# Mutating a nanobody against a glyoxalase superfamily protein

The target is a glyoxalase/bleomycin resistance protein/dioxygenase superfamily protein from Actinomycetes.

Target sequence: MSGLEVLGVCHLGLAVPDIAEFRRSWGPLLGVGDWFEADITQPAGAVTLFGEPTGEATSRVAFGRFGDTALELVEPRTGETRTSRWLAAHGPGIHHVCVWVPSVPDALAALPPGAQVSYAPTSLCTATPPGPGDFWAYVEVAGARVPWCVELMDVRAVDTVRARFGDHLRYPS

Starting nanobody, numbered sequentially rather than by an antibody scheme: EVQLVESGGGLVQTGDSLRLSCAASGSISSDPITAWFRQAPGKQRELVARVRDDGSTYYADFAKVRFTISRDTAKQTVYLQMSSLRPEDTAVYYCAVLEDWDLYWGQGTQVTVSS

Computed backbone of the complex, before any changes:
């Protein structure tokens, strides 16, 4: 058995060039009106992109309830992230699905051949113990024709994530 | 380090009101989020409500009508006012403070709602 143990879907992630434009255009059609927005700053060296440490990066994110799941909009601002690289290569669209797993470090250690970590906290790619914010990682299938990622979220951080995001994300039953 | 002390729990009857208090002490260095969680026997812990440093609030669906979170910054205290209590509100209620990605938990206070 070599697949992920998926405990539930957390959200669907879109790469967008402009959160405000998406909210004005698609928001009303989708019935999403109660958005939670935040700025994200990624310190230099805190994250790896395909195994290489990155510089400082900033993004704006927005979360909203979307049927029985959540929708995340990611608007890259400065620096390089997996999302900014993806947006530059493919244009706006569905960038990732985020799923809960029992343990991100264990899931990464058990990845089958052909799967790779594309974006993750640096601690998950070294011998350094993960910090309290290091509960996520992106994985993808190398060379796959569908150019999206799976974001992994560690269920052991569920209370921390709920405290920040509340019902703007979905949590395992 | 943040220390949290909950109080105000107890045994009440269906329809009663109860106010829980969470007193914080220690140093808080960033935009903290103060939250109430609850855990009924055999169930997952769930968010009830939280308040940010700027006073903005968020409630789980089950809490929106019957519960109110508020804060008294002078006392470093956050309150959960619960009204129209039902047996399904029976749980241990925990105060938590999120500072960056670190959660600090209180010891919990039991609320029991009888028929």
């Amino acid at each position: 058995m070599s697949g992920l143990e998926v405990l539930g879907v957390c959200h669907l992630g879109l790469a967008v060039p402009d959160i405000a434009e998406f909210r004005r255009s698609w928001g009303p059609l989708l019935g999403v009106g109660d958005w939670f927005e935040a700025d994200i700053t990624q310190p230099a060296g805190a994250v790896t992109l395909f195994g290489e440490p990155t510089g400082e990066a900033t993004s704006r994110v927005a979360f909203g309830r979307f049927g029985d799941t959540a929708l995340e909009l990611v608007e890259p601002r400065t620096g390089e992230t997996r999302t900014s690289r993806w947006l530059a290569a493919h244009g706006p669209g569905i960038h990732h699905v985020c799923v809960w797993v029992p343990s991100v470090p264990d899931a990464l250690a058990a990845l089958p051949p052909g799967a790779q970590v594309s974006y993750a906290p640096t601690s998950l790619c070294t011998a350094t113990p993960p910090g309290p914010g290091d509960f996520w990682a992106y994985v993808e299938v190398a060379g796959a024709r569908v150019p999206w990622c799976v974001e992994l979220m560690d269920v052991r951080a569920v209370d921390t994530v709920r405290a920040r995001f509340g019902d703007h994300l979905r949590y395992p039953s | 380090e943040v220390q949290l002390v909950e109080s105000g729990g107890g045994l009440v009857q269906t329809g009663d009101s109860l106010r829980l208090s969470c007193a914080a002490s220690g140093s808080i260095s960033s935009d903290p989020i103060t939250a109430w969680f609850r855990q009924a026997p055999g169930k997952q812990r769930e968010l009830v409500a939280r308040v940010r440093d700027d006073g903005s609030t968020y409630y789980a669906d089950f809490a929106k009508v019957r519960f109110t979170i508020s804060r008294d910054t002078a006392k470093q205290t956050v309150y959960l006012q619960m009204s129209s209590l039902r047996p399904e509100d029976t749980a241990v209620y925990y105060c938590a403070v999120l500072e960056d990605w670190d959660l600090y938990w209180g010891q919990g206070t039991q609320v029991t709602v009888s028929s």

All structures and binding effects described here are computed, not measured.

## The CDR3 loop near the target's helix

The first mutant carries W101H and is predicted to underperform the starting nanobody, our initial baseline. The binder's Trp101, in CDR3, lies against Pro132, Gly133 and Phe135 in a target loop and against Thr160, Arg164 and Phe165 in a target helix. Histidine reaches only Pro132 and Gly133. Nearby, the contact with target Thr160 passes from the binder's Leu103 to its Leu98. The likely lesson is that the broad indole ring spans loop and helix in a way that a smaller, more polar ring cannot. Trp101 stays.

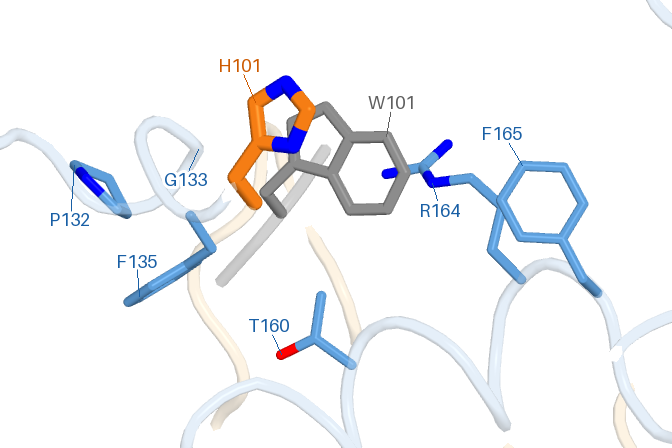
W101H is shown with the old side chain in gray, the new one in orange, and target residues Pro132, Gly133, Phe135, Thr160, Arg164 and Phe165 in blue. Each close-up shows one of several predicted models, with close polar atoms joined by dashes; the text counts only contacts that most of the models share.

There is reason to expect that L98E, also in CDR3, makes binding neither stronger nor weaker. Leucine rests on the target's Ala163 and Arg164, whereas glutamate touches Thr160 and forms a salt bridge with Arg164. A new charge pair looks attractive, but both partners must shed water to form it, and here it replaces nonpolar packing. These effects may roughly cancel, and the baseline keeps Leu98.

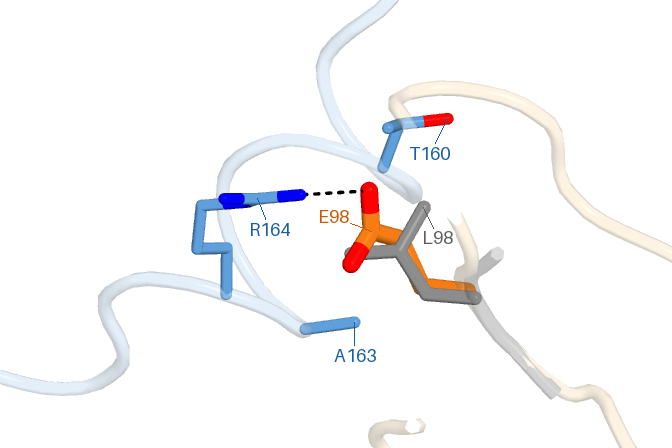
L98E is shown with target residues Thr160, Ala163 and Arg164.

## The CDR2 side of the interface

With Y58N, predicted binding improves. The binder's Tyr58 lies along the target's Gly166, Asp167 and His168 and hydrogen-bonds to the backbone of Asp167, yet the asparagine replacing it has no consistent partner in this model. To understand the gain, look at the neighbors. The binder's Arg50 now meets target Ala163 and Phe165 and hydrogen-bonds to the Phe165 backbone, although binder Phe37 loses target Ala163 and binder Leu103 loses target Thr160. Removing the bulky ring plausibly lets Arg50 settle against the end of the helix. This mutant becomes the baseline.

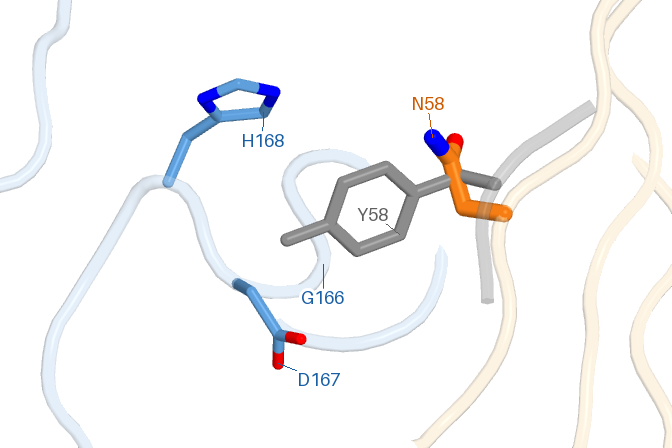
Y58N is shown with target residues Gly166, Asp167 and His168.

When R52L is applied to that baseline, the hold on the target should strengthen. Both arginine and leucine at this CDR2 position touch the target's Phe36, but leucine offers the ring a nonpolar surface without placing another positive charge near the binder's Arg50.

Several other contacts adjust. In the binder, Phe37 regains target Ala163, Leu47 picks up target Arg162, Arg50 stops packing against Ala163, and Asp61 is no longer close to the like charge of target Asp167. The benefit could come from the leucine itself, from this resettling, or from both. R52L joins Y58N in the baseline.

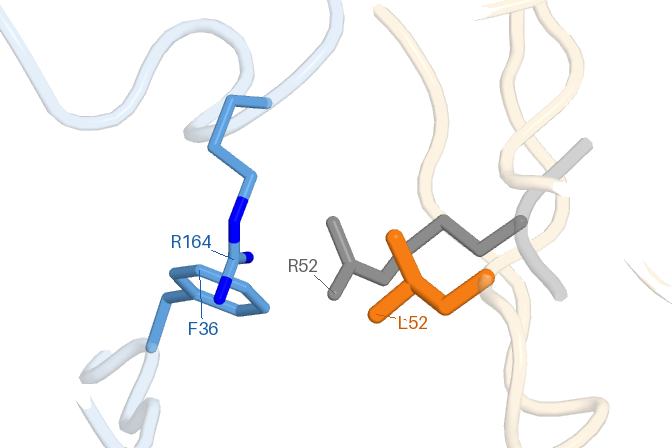
R52L is shown with target residues Phe36 and Arg164.

## Polar side chains in CDR3 and CDR2

Under D100S, computed binding is essentially unaffected. The binder's Asp100, in CDR3, only grazes the target's Pro132, and serine does the same. With so little contact, the negative charge seems to neither help nor hinder. The mutation is not carried forward.

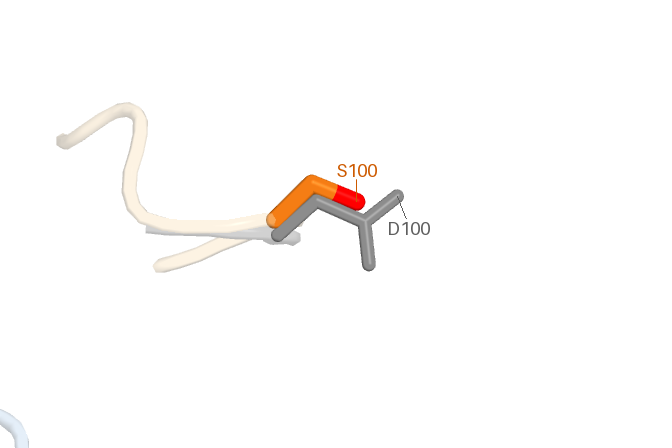
D100S is shown with no target residue near enough to draw.

When N58G is introduced, the modelled complex is about as tight as before. In the current baseline, the binder's Asn58 has acquired a hydrogen bond to target His168, which glycine gives up. Binder Arg45 gains a backbone hydrogen bond with target Arg162, while binder Phe37 loses target Ala163. Since having no side chain serves about as well as asparagine, the earlier gain at this position probably owes more to removing tyrosine than to adding an amide. Asn58 remains.

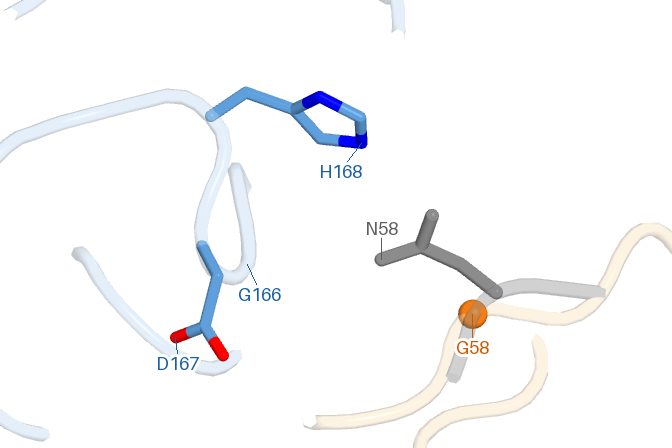
N58G is shown with target residues Gly166, Asp167 and His168.

## CDR2 at the end of the target's helix

The mutant carrying R50Y is predicted to underperform the baseline by a wide margin. In the baseline, the binder's Arg50 lies against target Phe36, Phe165 and Gly166 and hydrogen-bonds to the backbone of Ala163, Arg164 and Phe165. The C-terminal end of a helix exposes carbonyl oxygens, which suit arginine's positive charge and its fan of hydrogen-bond donors. Tyrosine cannot offer that arrangement. The mutant cannot be placed on the target with confidence, so this explanation rests on the old contacts alone. Arg50 stays.

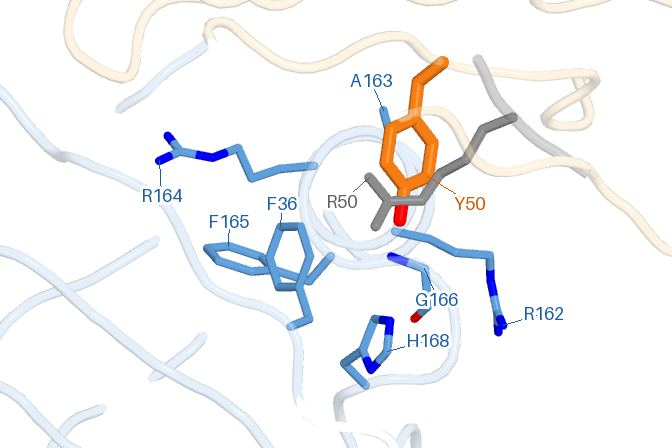
R50Y is shown with target residues Phe36, Arg162 through Gly166, and His168.

There is reason to expect that R50L makes binding much weaker. Leucine's side chain cannot donate hydrogen bonds, and the nanobody shifts to a different pose, in which Leu50 touches target Gly131 and binder Leu47 loses target Arg162. The same arginine-to-leucine exchange is favored at position 52, where arginine only packs. At position 50 it appears to remove a polar anchor, and it is not kept.

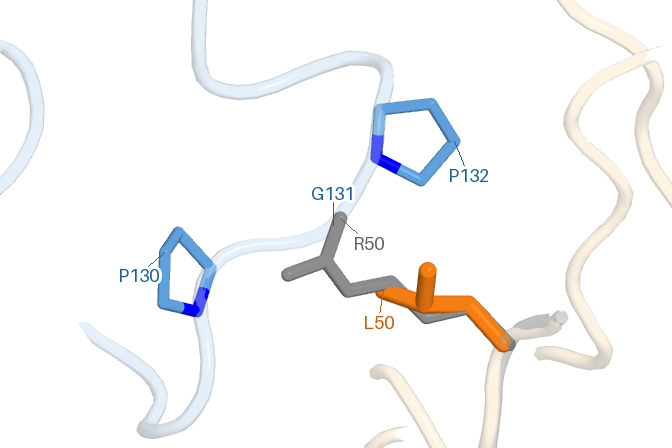
R50L is shown with the old binder laid onto the new pose, beside target residues Pro130, Gly131 and Pro132.

As for R50K, predicted binding suffers badly. Lysine preserves the positive charge, but of arginine's contacts it retains only the hydrogen bond to the backbone of target Arg164. The binder's Leu47 also loses target Arg162, and its Asp61 again sits near the negative charge of target Asp167. Charge alone seems insufficient, probably because lysine's compact amino group cannot span the carbonyls as the flat guanidinium group does. The baseline is unchanged.

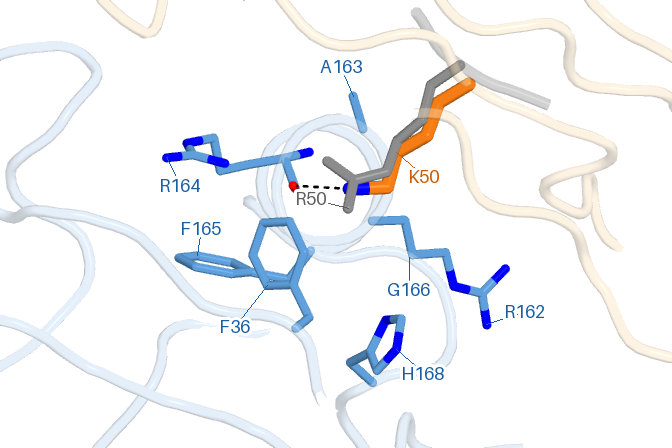
R50K is shown with target residues Phe36, Arg162 through Gly166, and His168.

## The CDR3 residues around the binder's Trp101

When D102R is applied, binding is expected to persist at about the same strength. Both aspartate and arginine at this CDR3 position lean on the target's Pro132. Proline has no charge to pair with, which may explain why even a charge reversal matters so little. Asp102 is retained.

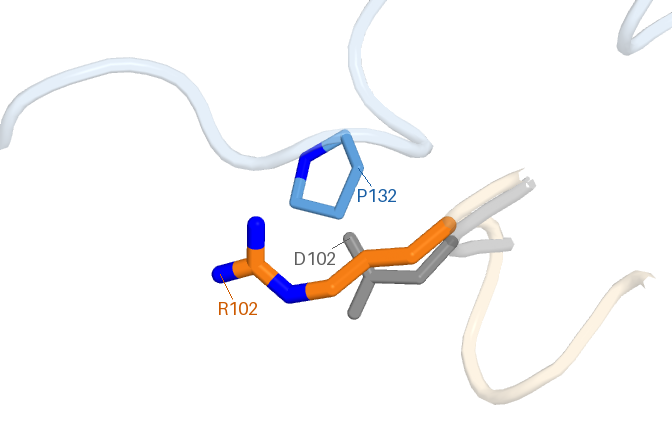
D102R is shown with target residue Pro132.

Under L103V, computed binding is far worse. The binder's Leu103 packs against Asp159 in the target helix, whereas valine touches Thr160 instead. Valine is shorter and branches next to the backbone, so it may fail to fill the same space or may alter the shape of CDR3. The small change in contacts does not by itself explain so large a loss. Leu103 stays.

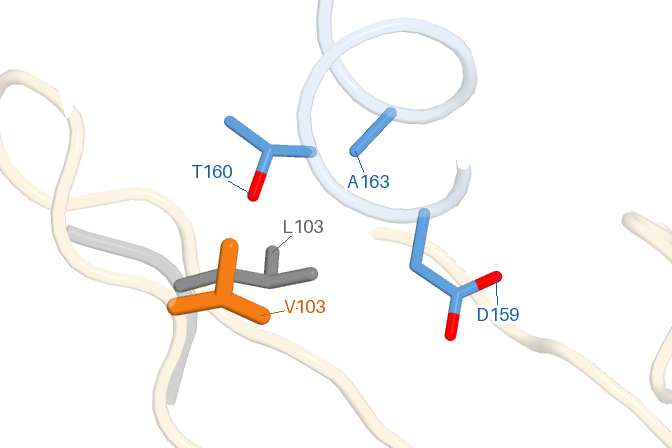
L103V is shown with target residues Asp159, Thr160 and Ala163.

When D100G is introduced, the predicted complex is about as stable as the baseline. Glycine gives up even the glancing contact that binder Asp100 makes with target Pro132. Together with the serine mutant, this suggests that the side chain contributes little, despite sitting right beside Trp101. The baseline keeps its aspartate.

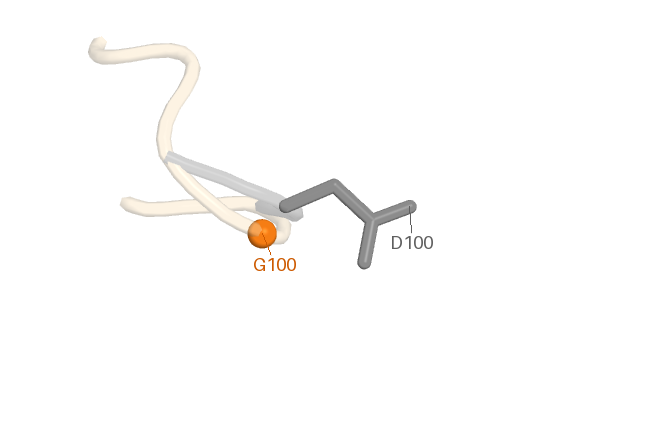
D100G is shown with no target residue close enough to include.

## CDR2 and CDR3 along the target's helix and loop

The mutant carrying R50W is predicted to fall far short of the baseline. As with tyrosine, no reliable binding pose emerges, so there are no new contacts to inspect. Tryptophan is large and has a ring NH, but it is rigid and uncharged. It presumably cannot reproduce the bonds from binder Arg50 to the backbone of target Ala163, Arg164 and Phe165. Arg50 is kept.

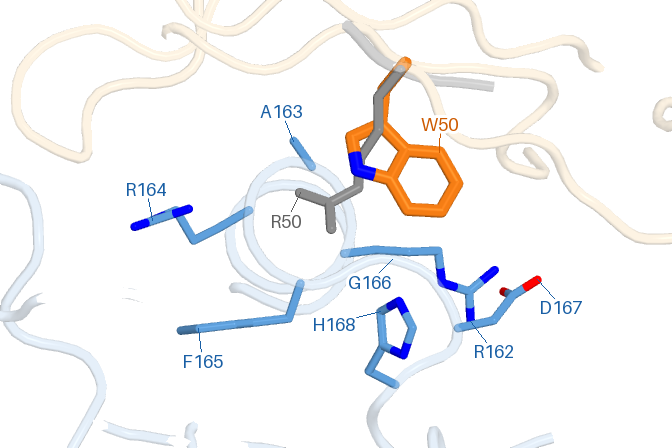
R50W is shown with target residues Arg162 through His168.

There is reason to expect that L103G makes binding much weaker. The packing of binder Leu103 against target Asp159 disappears, and glycine makes no lasting contact in its place. Binder Leu98 picks up target Thr160, apparently without making up the loss. Valine and glycine both lose Asp159, which suggests that leucine's reach matters, perhaps also as a support for CDR3. The mutation is dropped.

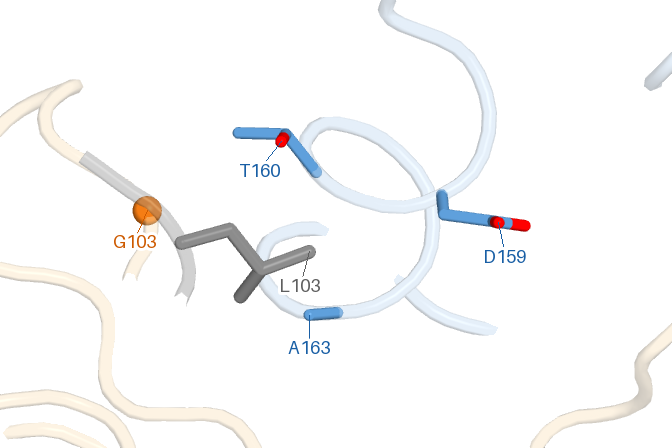
L103G is shown with target residues Asp159, Thr160 and Ala163.

With D102T, predicted binding is essentially unaffected. Threonine only brushes the target's Pro132, where the binder's Asp102 makes a fuller contact. Negative, positive and neutral side chains all fare similarly here, so this contact is probably a minor one. Asp102 remains.

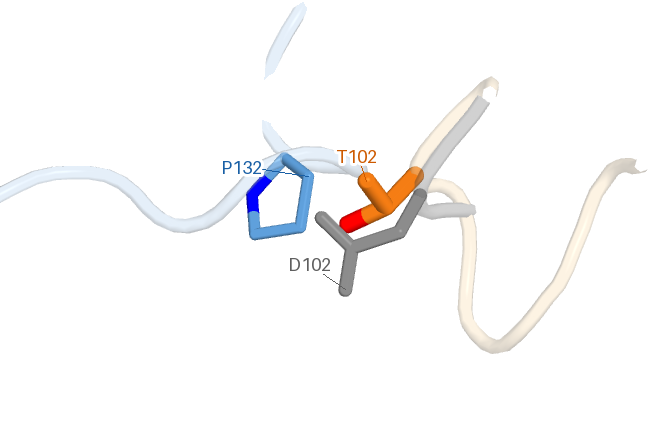
D102T is shown with target residue Pro132.

When L98D is applied, the hold on the target is expected to weaken. The binder's Leu98 packs against target Arg164 in the current baseline, and aspartate trades that packing for a salt bridge with the same residue. Binder Arg45 also gains a backbone hydrogen bond with target Arg162.

Compare glutamate, which forms a similar bridge but also touches target Thr160 and breaks even. The shorter aspartate may pay the cost of burying a charge while offering less packing, though the two mutants come from different baselines. Leu98 stays.

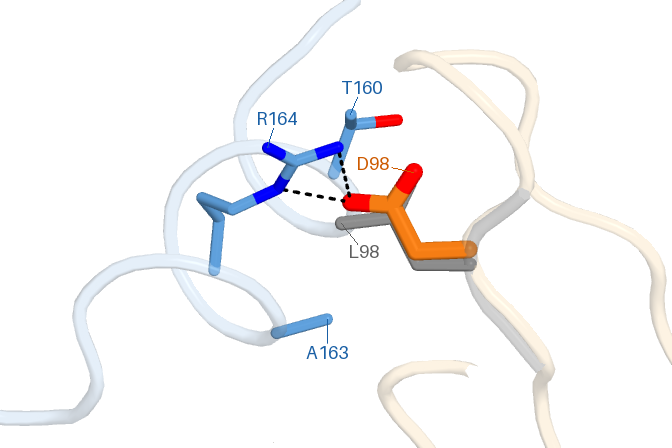
L98D is shown with target residues Thr160, Ala163 and Arg164.

## The interface as a whole

The best design carries Y58N and R52L, both in CDR2. It is predicted to bind far better than the starting nanobody, and its interface is modelled with confidence.

Final sequence: EVQLVESGGGLVQTGDSLRLSCAASGSISSDPITAWFRQAPGKQRELVARVLDDGSTNYADFAKVRFTISRDTAKQTVYLQMSSLRPEDTAVYYCAVLEDWDLYWGQGTQVTVSS

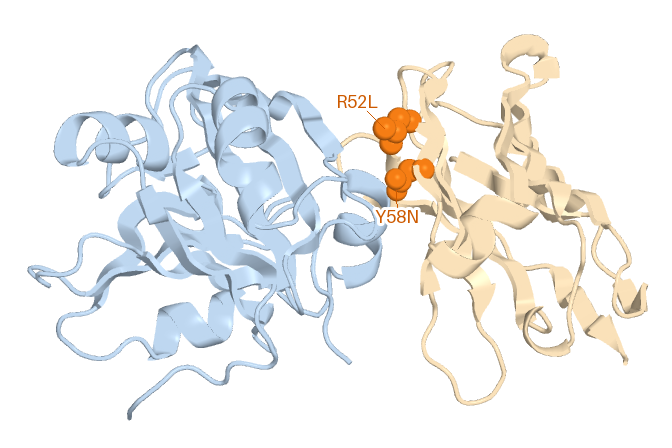
The whole final complex is shown with the target in pale blue, the binder in pale orange, and the side chains changed by R52L and Y58N as orange spheres.

The predictions favor a binder that grips the target's helix from Asp159 to Phe165. At binder position 50 they call for arginine, bonded to the backbone at the helix end, and lysine, leucine, tyrosine and tryptophan are all very costly substitutes. Around that arginine, they favor leucine at 52 against target Phe36, and a small residue such as asparagine or glycine at 58 in place of tyrosine.

In CDR3, the predictions favor tryptophan at 101 to span the target's loop and helix, and leucine at 103 against target Asp159. Leucine at 98 suits target Arg164, with glutamate comparable in the starting design. Binder positions 100 and 102 tolerate the replacements tried. The framework's Phe37, Gln44, Arg45, Leu47, Asp61 and Trp105 also meet the target, including salt bridges from Arg45 to target Asp159 and from Asp61 to target Arg65, but no mutant tests their importance.

By these predictions, the changes to avoid in the binder are replacing Arg50, shrinking Trp101 or Leu103, and giving up Leu98's packing for an aspartate salt bridge.